The target was an RNA 2',3'-cyclic phosphodiesterase from an unclassified member of Candidatus Eisenbacteria, possibly a single domain of the enzyme. Its binding site lay mainly on strands and loops, where an aromatic patch was accompanied by many arginines.

The target sequence was: MRLFLAVFPSPAAQGAAFAGIESLRRPGDRVSWVQRQNLHYTMRFLGEVGEDGLRRASEAARQAAAAHAPFDAALGALGAFPSPRRARVLWIGMTLGEPPLLALAESLAAALERRGFAREGRAFAAHLTLGRVREPGPDWSARLESFRVDAAAARFRVDRLCVVESRLDPAGSVYTVREEAKLAG

The starting design was a helical minibinder of 91 residues: MSKFEKEFEKEFKEYMEEIKKDAELDQIFRFKGDIQEDFVYLFMKALRGDDSDKGEIEITDEQREKIEKLFAKYFREYFGEEYEEFLRRRR

Predicted structure:
């Protein structure tokens, strides 16, 4: 099964992020856009794992979550990887809550390492993928700079860490939450 | 199998060289998972010769798994020393 660990924004914040997709979308663009309900911040990508890997990842998620209090976060600015001029991945950052999110990510990395998952760099940048550009295309700089997230809708509470199974269906990616680890502090 | 792996290596190196022209190592390692997904799509498109505007490329779970394993192998081989140095600088 393909696994990742994630923080999901509230439905309202997912809506605010989806407004970014609507702002960026143009007829003729070759972009695979993320479904509204699937919008998330990836905390760790594990790739293909078996049932033992699911068990170990779930234990790591619970251990990490238990060490951190819930916190407030907010959607940040739009960006692109590798750059706006050669965009392949379009994303939203995090303007409020990035320090505690990074602290949670570090605890998760340590808990995963103790359970046989090698570290994948400590300096996570919080990013919420909006879409994947499927062909090299125009410079996205102007579009990315023209959108401002609605501040009132952009805020959400981070109170759990999810272990998520990803499956590709003809209608798009299907996410199944296998474990929810509540933050307790 | 050997032919598939040689073609994969060729496509991987070309793709990673293009990404390196536009991105610093910090960005590459931060977004490694997204790069992997993008490469899976591009590699399958190249193998099929699919130039369709319909956008979606069907791959089986077995094909995806094989591509992801080869990506992880060649990503480590291509960036091994650079990745270890990146980790040390982040401590």
């Amino acid at each position: 099964m393909r696994l990742f660990l994630a923080v999901f924004p509230s439905p309202a914040a997912q809506g605010a992020a989806f407004a970014g997709i609507e702002s960026l979308r143009r007829p003729g663009d070759r972009v695979s856009w993320v479904q509204r309900q699937n919008l998330h911040y990836t905390m760790r990508f594990l790739g293909e794992v078996g049932e033992d890997g699911l068990r170990r990842a779930s234990e790591a998620a619970r251990q990490a979550a238990a060490a951190h209090a819930p916190f407030d976060a907010a959607l940040g600015a739009l960006g692109a990887f590798p750059s706006p001029r050669r965009a392949r991945v379009l994303w939203i950052g995090m303007t409020l809550g990035e320090p505690p999110l990074l602290a949670l990510a570090e605890s998760l990395a340590a808990a995963l390492e103790r359970r046989g998952f090698a570290r994948e760099g400590r300096a996570f940048a919080a990013h919420l993928t909006l879409g994947r550009v499927r062909e090299p295309g125009p410079d996205w700089s102007a579009r990315l700079e023209s959108f401002r997230v609605d501040a009132a809708a952009a805020r959400f509470r981070v109170d759990r860490l999810c272990v998520v199974e990803s499956r590709l269906d003809p209608a798009g990616s299907v996410y199944t939450v296998r474990e929810e680890a509540k933050l307790a502090g | 199998m050997s032919k598939f792996e040689k073609e994969f290596e060729k496509e991987f190196k070309e793709y990673m060289e293009e990404i390196k022209k536009d991105a610093e190592l910090d960005q590459i390692f931060r977004f490694k998972g997204d790069i992997q997904e993008d490469f899976v799509y591009l590699f399958m498109k190249a193998l099929r010769g699919d130039d369709s505007d319909k956008g979606e490329i069907e791959i089986t779970d077995e094909q995806r798994e094989k591509i992801e394993k080869l990506f992880a192998k060649y990503f480590r081989e291509y960036f091994g020393e650079e990745y270890e140095e990146f980790l040390r600088r982040r401590r």

All structures and binding outcomes described here were computed, and none rests on an experimental measurement. In the starting model, the binder's first two helices covered target Phe81, with binder Phe31 also reaching target Trp91 and His127. Each step changed the current lead, meaning the best design up to that point, and was judged against it.

The first step changed binder Asp22 to Ser and Arg30 to Tyr. Asp22, in helix 1, had rested against target Pro82 and formed a salt bridge with Arg86, while binder Arg30, in helix 2, had lain against target Ala123 and Ala125. The variant was predicted to underperform the starting design. The tyrosine added contact with target Phe124, but the serine offered Arg86 a hydrogen bond in place of a charge pair, a loss that may have outweighed the gain.

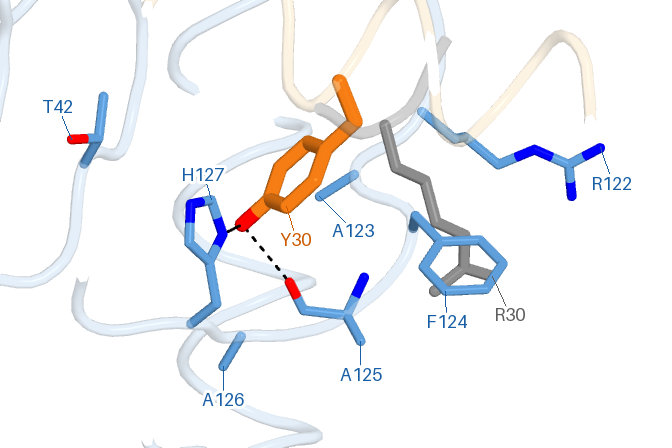
Binder Arg30 to Tyr is shown beside target Ala123, Phe124 and Ala125, with the old side chain gray, the new one orange and target residues blue. Throughout, dashed lines are the polar contacts of just the one model drawn; the text counts only contacts that most of the models share.

Next, Glu18 in binder helix 1, also salt-bridged to target Arg86, was changed to Arg. For predicted binding, this was about neutral. The arginine found no stable partner, suggesting that this particular bridge was dispensable.

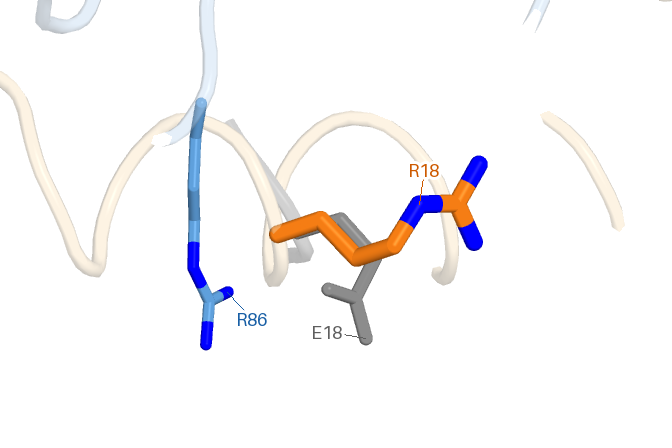
Binder Glu18 to Arg is shown with target Arg86.

The third step changed binder Asp22 to Tyr and Arg30 to Lys, revisiting the contacts at target Arg86 and the alanines. Together these were predicted to be detrimental. The tyrosine preserved the packing without the salt bridge, and the lysine kept target Ala125 but lost Ala123. Either loss could have mattered.

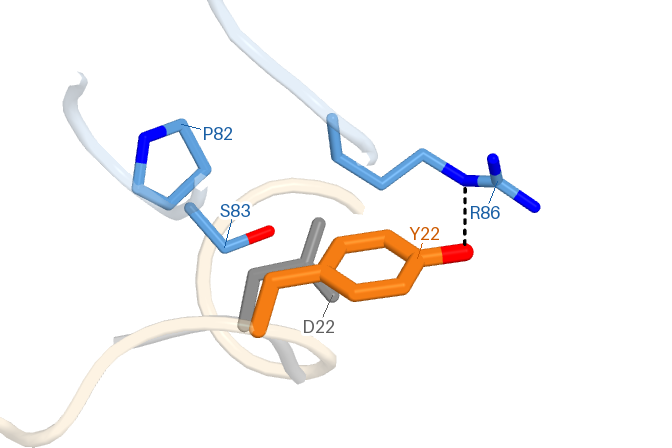
Binder Asp22 to Tyr is shown with target Pro82, Ser83 and Arg86.

Binder Tyr15, a helix 1 residue that only grazed target Arg88, was then changed to Glu. The variant was expected to bind far less tightly, and it could not be placed reliably on the target. So slight a contact did not explain this, although the ring may have supported the binder's own fold.

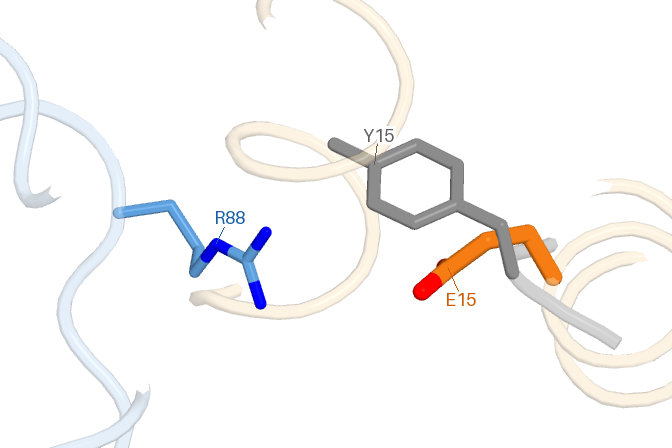
Binder Tyr15 to Glu is shown in an overlay beside target Arg88.

The fifth step changed binder Gln27 to Asp, Asp34 to Asn and Gly55 to Asn. In helix 2, Gln27 had touched target Phe81, and Asp34 had met target Val89, hydrogen-bonded to His127 and paired with Arg132. The glycine, in a loop, had no lasting contact. This variant fell far short of the current lead in the prediction and had no dependable binding mode. Neutralizing the well-connected Asp34 was a plausible cause, though not an isolated one.

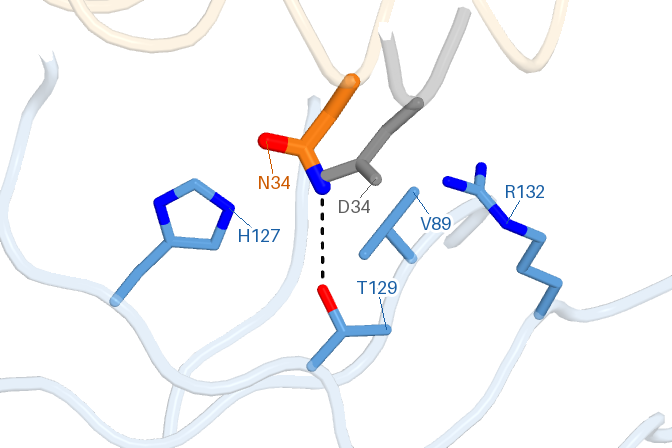
Binder Asp34 to Asn is shown with target Val89, His127, Thr129 and Arg132.

In the binder loop after helix 2, Lys54, which had brushed target Arg30, was changed to Asp. The effect on modelled binding was beneficial, and the change was kept. Asp54 took over the salt bridge to that arginine from binder Asp53, and binder Arg64 gained contact with target Leu168. Replacing a positive charge with a negative one probably suited this basic surface.

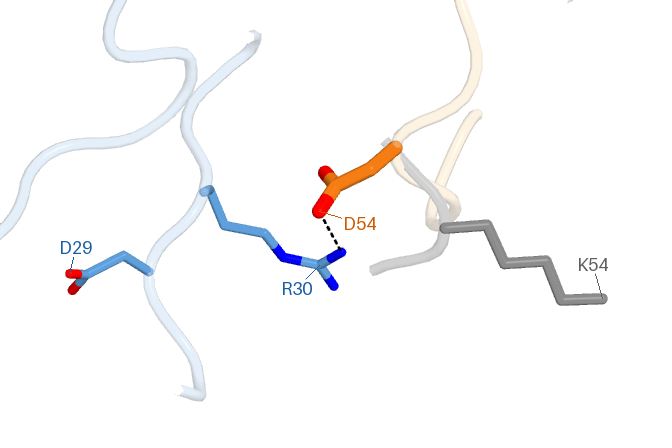
Binder Lys54 to Asp is shown with target Asp29 and Arg30.

The seventh step changed Phe31 to Tyr and Ile35 to Trp in binder helix 2. Both had touched target Phe81, and the phenylalanine had also met Trp91 and His127. The pair was predicted to be strongly detrimental. The binder shifted, Tyr31 lost target Trp91, and binder Ile19 and Gln27 left target Pro82 and Phe81, respectively. The aromatic patch apparently could not accommodate the hydroxyl, the larger ring or both.

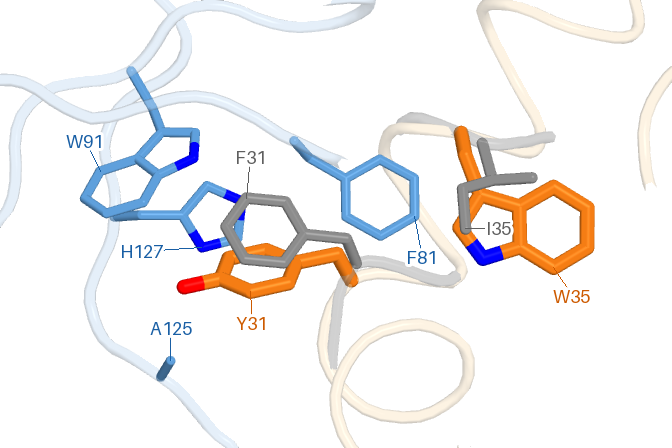
Binder Phe31 to Tyr and Ile35 to Trp are shown with target Phe81, Trp91 and His127.

Binder Ile19 was next changed to Glu, Asp22 to Met and Phe29 to Tyr. The isoleucine had covered target Phe81 and Pro82, the aspartate had bonded to Ser83 and Arg86, and the phenylalanine had skimmed Ala123. Much weaker binding was expected, and no convincing complex emerged. A charge on the nonpolar patch and the loss of the Arg86 bridge may both have contributed.

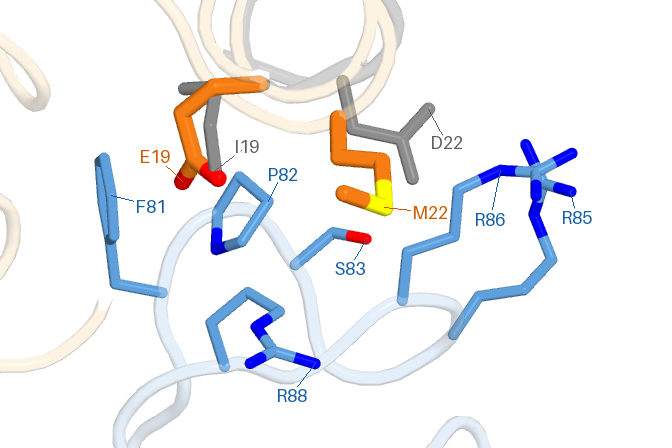
Binder Asp22 to Met and Ile19 to Glu are shown in an overlay with target Phe81, Pro82, Ser83 and Arg86.

The ninth step changed Arg30 to Lys, Ile35 to Met and Gln36 to Lys in binder helix 2. These had touched target Ala123, Phe81 and, faintly, Phe45, respectively. The variant was computed to perform far below the current lead. Its placement was uncertain, so contacts offered no explanation, though extra positive charge may have been unwelcome at so basic a site.

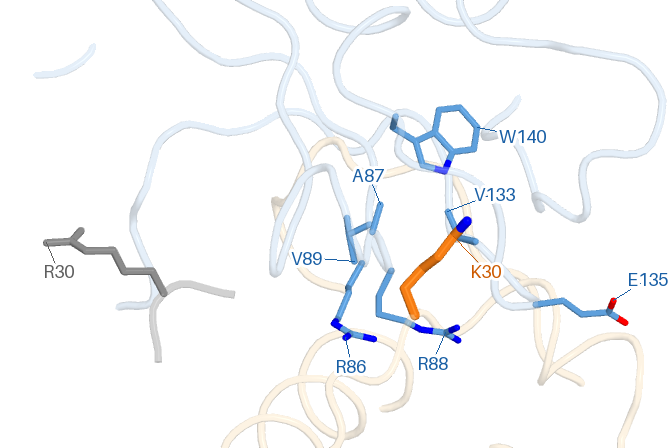
Binder Arg30 to Lys is shown in an overlay with target Arg86, Arg88 and Val89.

The tenth step changed binder Lys3 to Glu in helix 1, Gly55 to Thr in the loop and Ala72 to Asp in helix 3. None had made steady contact with the target. In terms of predicted binding the set was beneficial, and all three entered the current lead. Thr55 settled against target Arg30, Val31, Ser32 and Arg134, with a backbone hydrogen bond to the last, and binder Asp53 recovered its salt bridge. Loop anchoring was the visible explanation, but the added negative charge could also have helped.

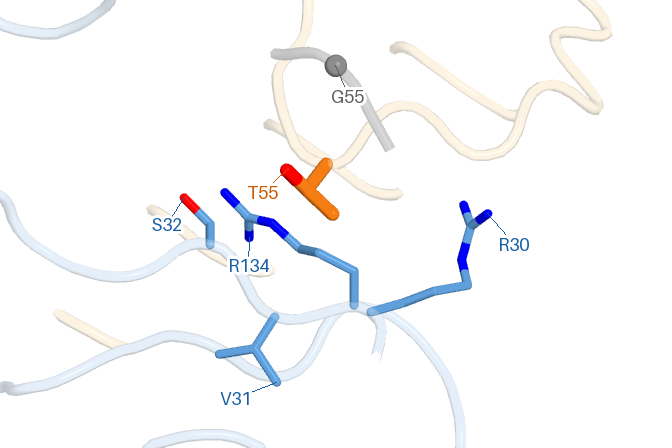
Binder Gly55 to Thr is shown in an overlay with target Arg30, Val31, Ser32 and Arg134.

Binder Asp22 was then changed to Ile, Gln27 to Met and Asp38 to Arg. The first two had engaged the target loop from Phe81 to Arg86, while Asp38, in helix 2, had bridged target Arg88 and Arg134. The combination was predicted to harm binding severely and yielded no trustworthy arrangement. Lost salt bridges, and an arginine facing other arginines, were likely contributors.

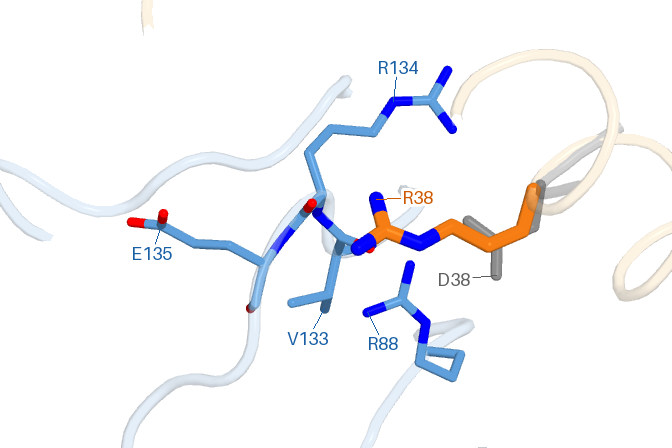
Binder Asp38 to Arg is shown in an overlay with target Arg88 and Arg134.

The twelfth step changed binder Asp22, the partner of target Ser83 and Arg86, to Trp, and Arg89, a tail residue with no regular contact, to Gln. The binder was expected to hold far less tightly. The tryptophan still lay against Pro82 and Arg86 but made neither polar bond, suggesting that bulk could not replace the carboxylate.

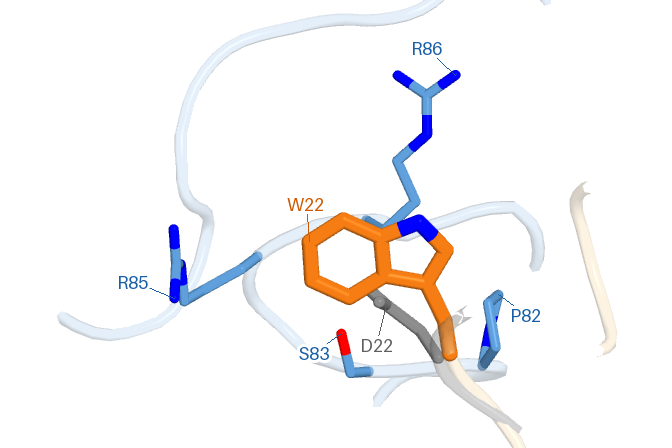
Binder Asp22 to Trp is shown with target Pro82, Ser83 and Arg86.

Asp61 in binder helix 3, which had no consistent target partner, was changed to Tyr. The variant was predicted to perform like the current lead and was not adopted. The tyrosine hydrogen-bonded to the backbone of target Leu168, and binder Glu18 gained a backbone hydrogen bond with target Arg86. Binder Asp53 lost its salt bridge, however, perhaps cancelling these gains.

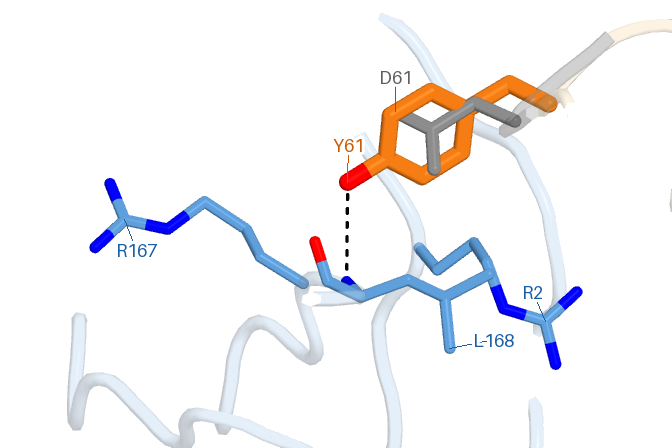
Binder Asp61 to Tyr is shown with target Arg2, Arg167 and Leu168.

The fourteenth step changed binder Asp22 to Ala, Glu56 to Asp and Glu65 to Asp. These had respectively bonded to target Ser83 and Arg86, hydrogen-bonded to Ser32, and touched Glu48. The computed effect on binding was strongly detrimental. Asp65 kept its contact, but Ala22 and Asp56 lost their polar bonds, and binder Thr55 lost much of its hold. Weakening at two separate places probably accounted for the decline.

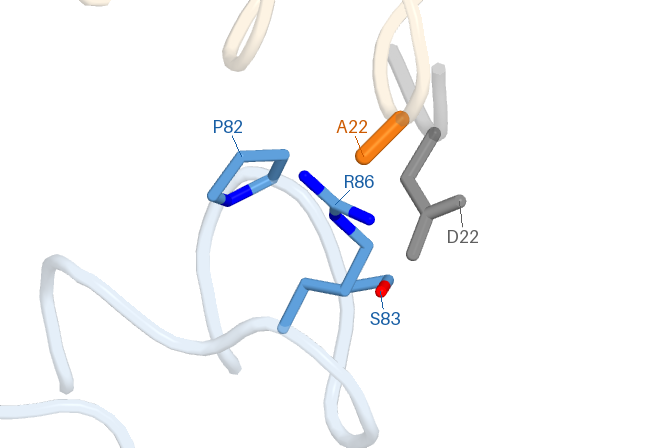
Binder Asp22 to Ala is shown with target Pro82, Ser83 and Arg86.

In the binder loop, Asp53 had held target Arg30 through a salt bridge and a backbone hydrogen bond, and was now changed to Trp. This was predicted to be detrimental. The ring reached target Arg30, Arg134 and Glu135, but the polar bonds disappeared, and binder Thr55 lost its hydrogen bond and some packing. The large side chain seemed to unseat its neighbor.

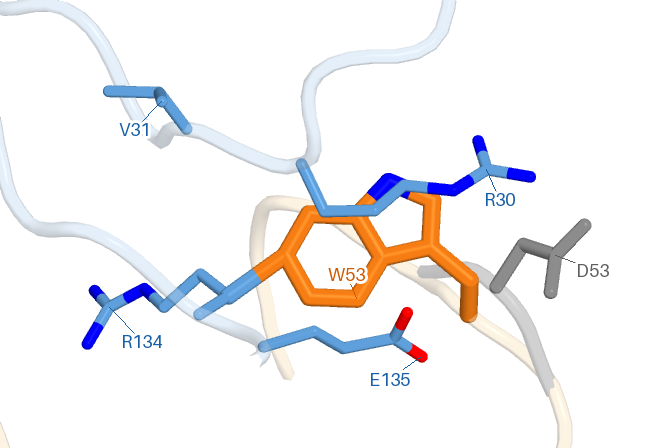
Binder Asp53 to Trp is shown with target Arg30, Arg134 and Glu135.

The sixteenth step changed binder Leu42 to Val in helix 2 and the terminal Arg91 to Trp. The leucine had lightly touched target Arg88 and Arg134, and the arginine had just reached Glu106. Tighter binding was expected, and both changes were carried forward. Trp91 lay against target Glu106 and Phe124, while Val42 remained marginal. New aromatic packing was the likelier source of the gain, although neither change was tested alone.

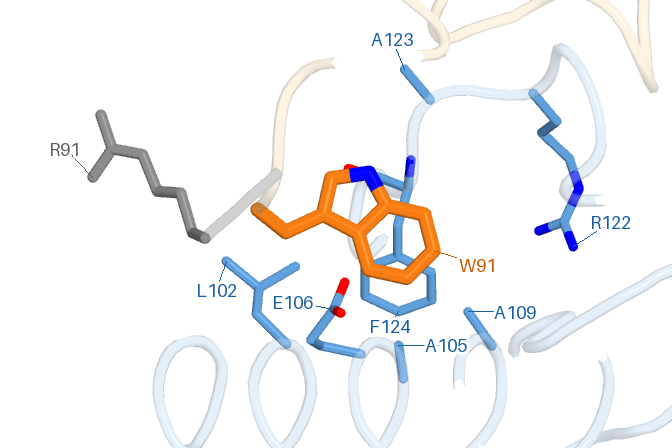
Binder Arg91 to Trp is shown in an overlay with target Leu102, Glu106 and Phe124.

Binder Thr55, seated among target Arg30, Val31, Ser32 and Arg134, was changed to Asp. The variant was predicted to trail the current lead. The aspartate made only glancing contact with Val31 and Ser32, and binder Asp53 lost its salt bridge. Fit appeared to matter more here than negative charge.

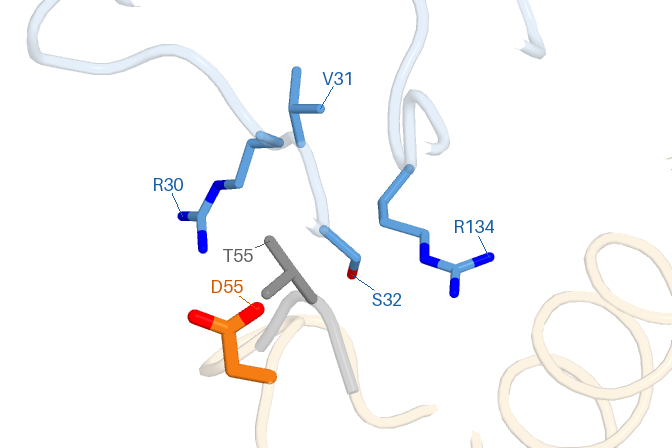
Binder Thr55 to Asp is shown with target Arg30, Val31, Ser32 and Arg134.

The eighteenth step changed binder Arg30 to Lys, Asp53 to Pro and Gln63 to Glu. The arginine had lain on target Ala123 and Ala125, the aspartate had held target Arg30, and the glutamine, in helix 3, had no stable contact. For modelled binding, the set was detrimental. The lysine exchanged Ala123 for Phe124, the glutamate found no partner, and the proline scarcely reached the target. Losing the loop's polar bonds was a plausible cause.

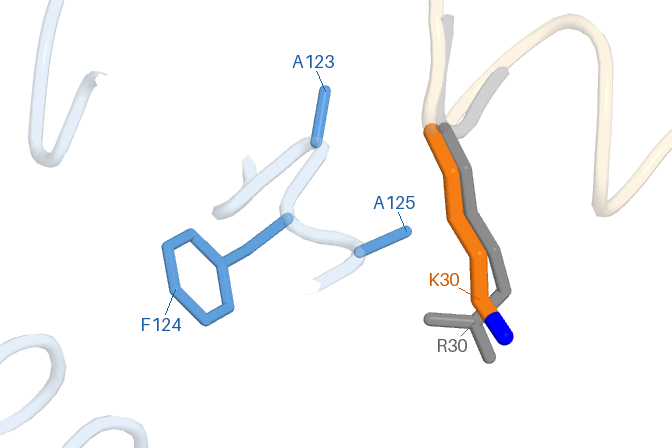
Binder Arg30 to Lys is shown with target Ala123, Phe124 and Ala125.

The best design overall came from the sixteenth step and combined Lys3 to Glu, Leu42 to Val, Lys54 to Asp, Gly55 to Thr, Ala72 to Asp and Arg91 to Trp. It was predicted to bind far better than the starting design, through a confidently modelled interface.

Its sequence was: MSEFEKEFEKEFKEYMEEIKKDAELDQIFRFKGDIQEDFVYVFMKALRGDDSDDTEIEITDEQREKIEKLFDKYFREYFGEEYEEFLRRRW

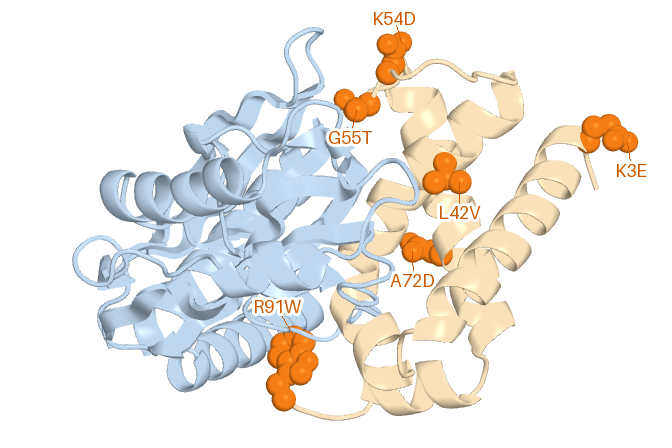
The final complex is shown with the target pale blue, the binder pale orange and side chains that differ from the start as orange spheres.

Taken together, the predictions favored a close-fitting nonpolar center, with binder Ile19, Phe31 and Ile35 over the patch around target Phe81. Around it they favored carboxylates facing target arginines: Asp22 at Arg86, Asp34 at Arg132, and Asp38 at Arg88 and Arg134. Every variant that altered these binder positions fared worse, although each carried several changes. At the edges, the models preferred acidic residues at binder positions 53 and 54 near target Arg30, a compact, uncharged threonine at 55, and probably an aromatic residue at 91 against target Phe124. They argued against charge or extra bulk in the nonpolar center, against trading Asp22 or Asp53 for packing alone, and against an acid in place of Tyr15 or Thr55, despite the arginines nearby.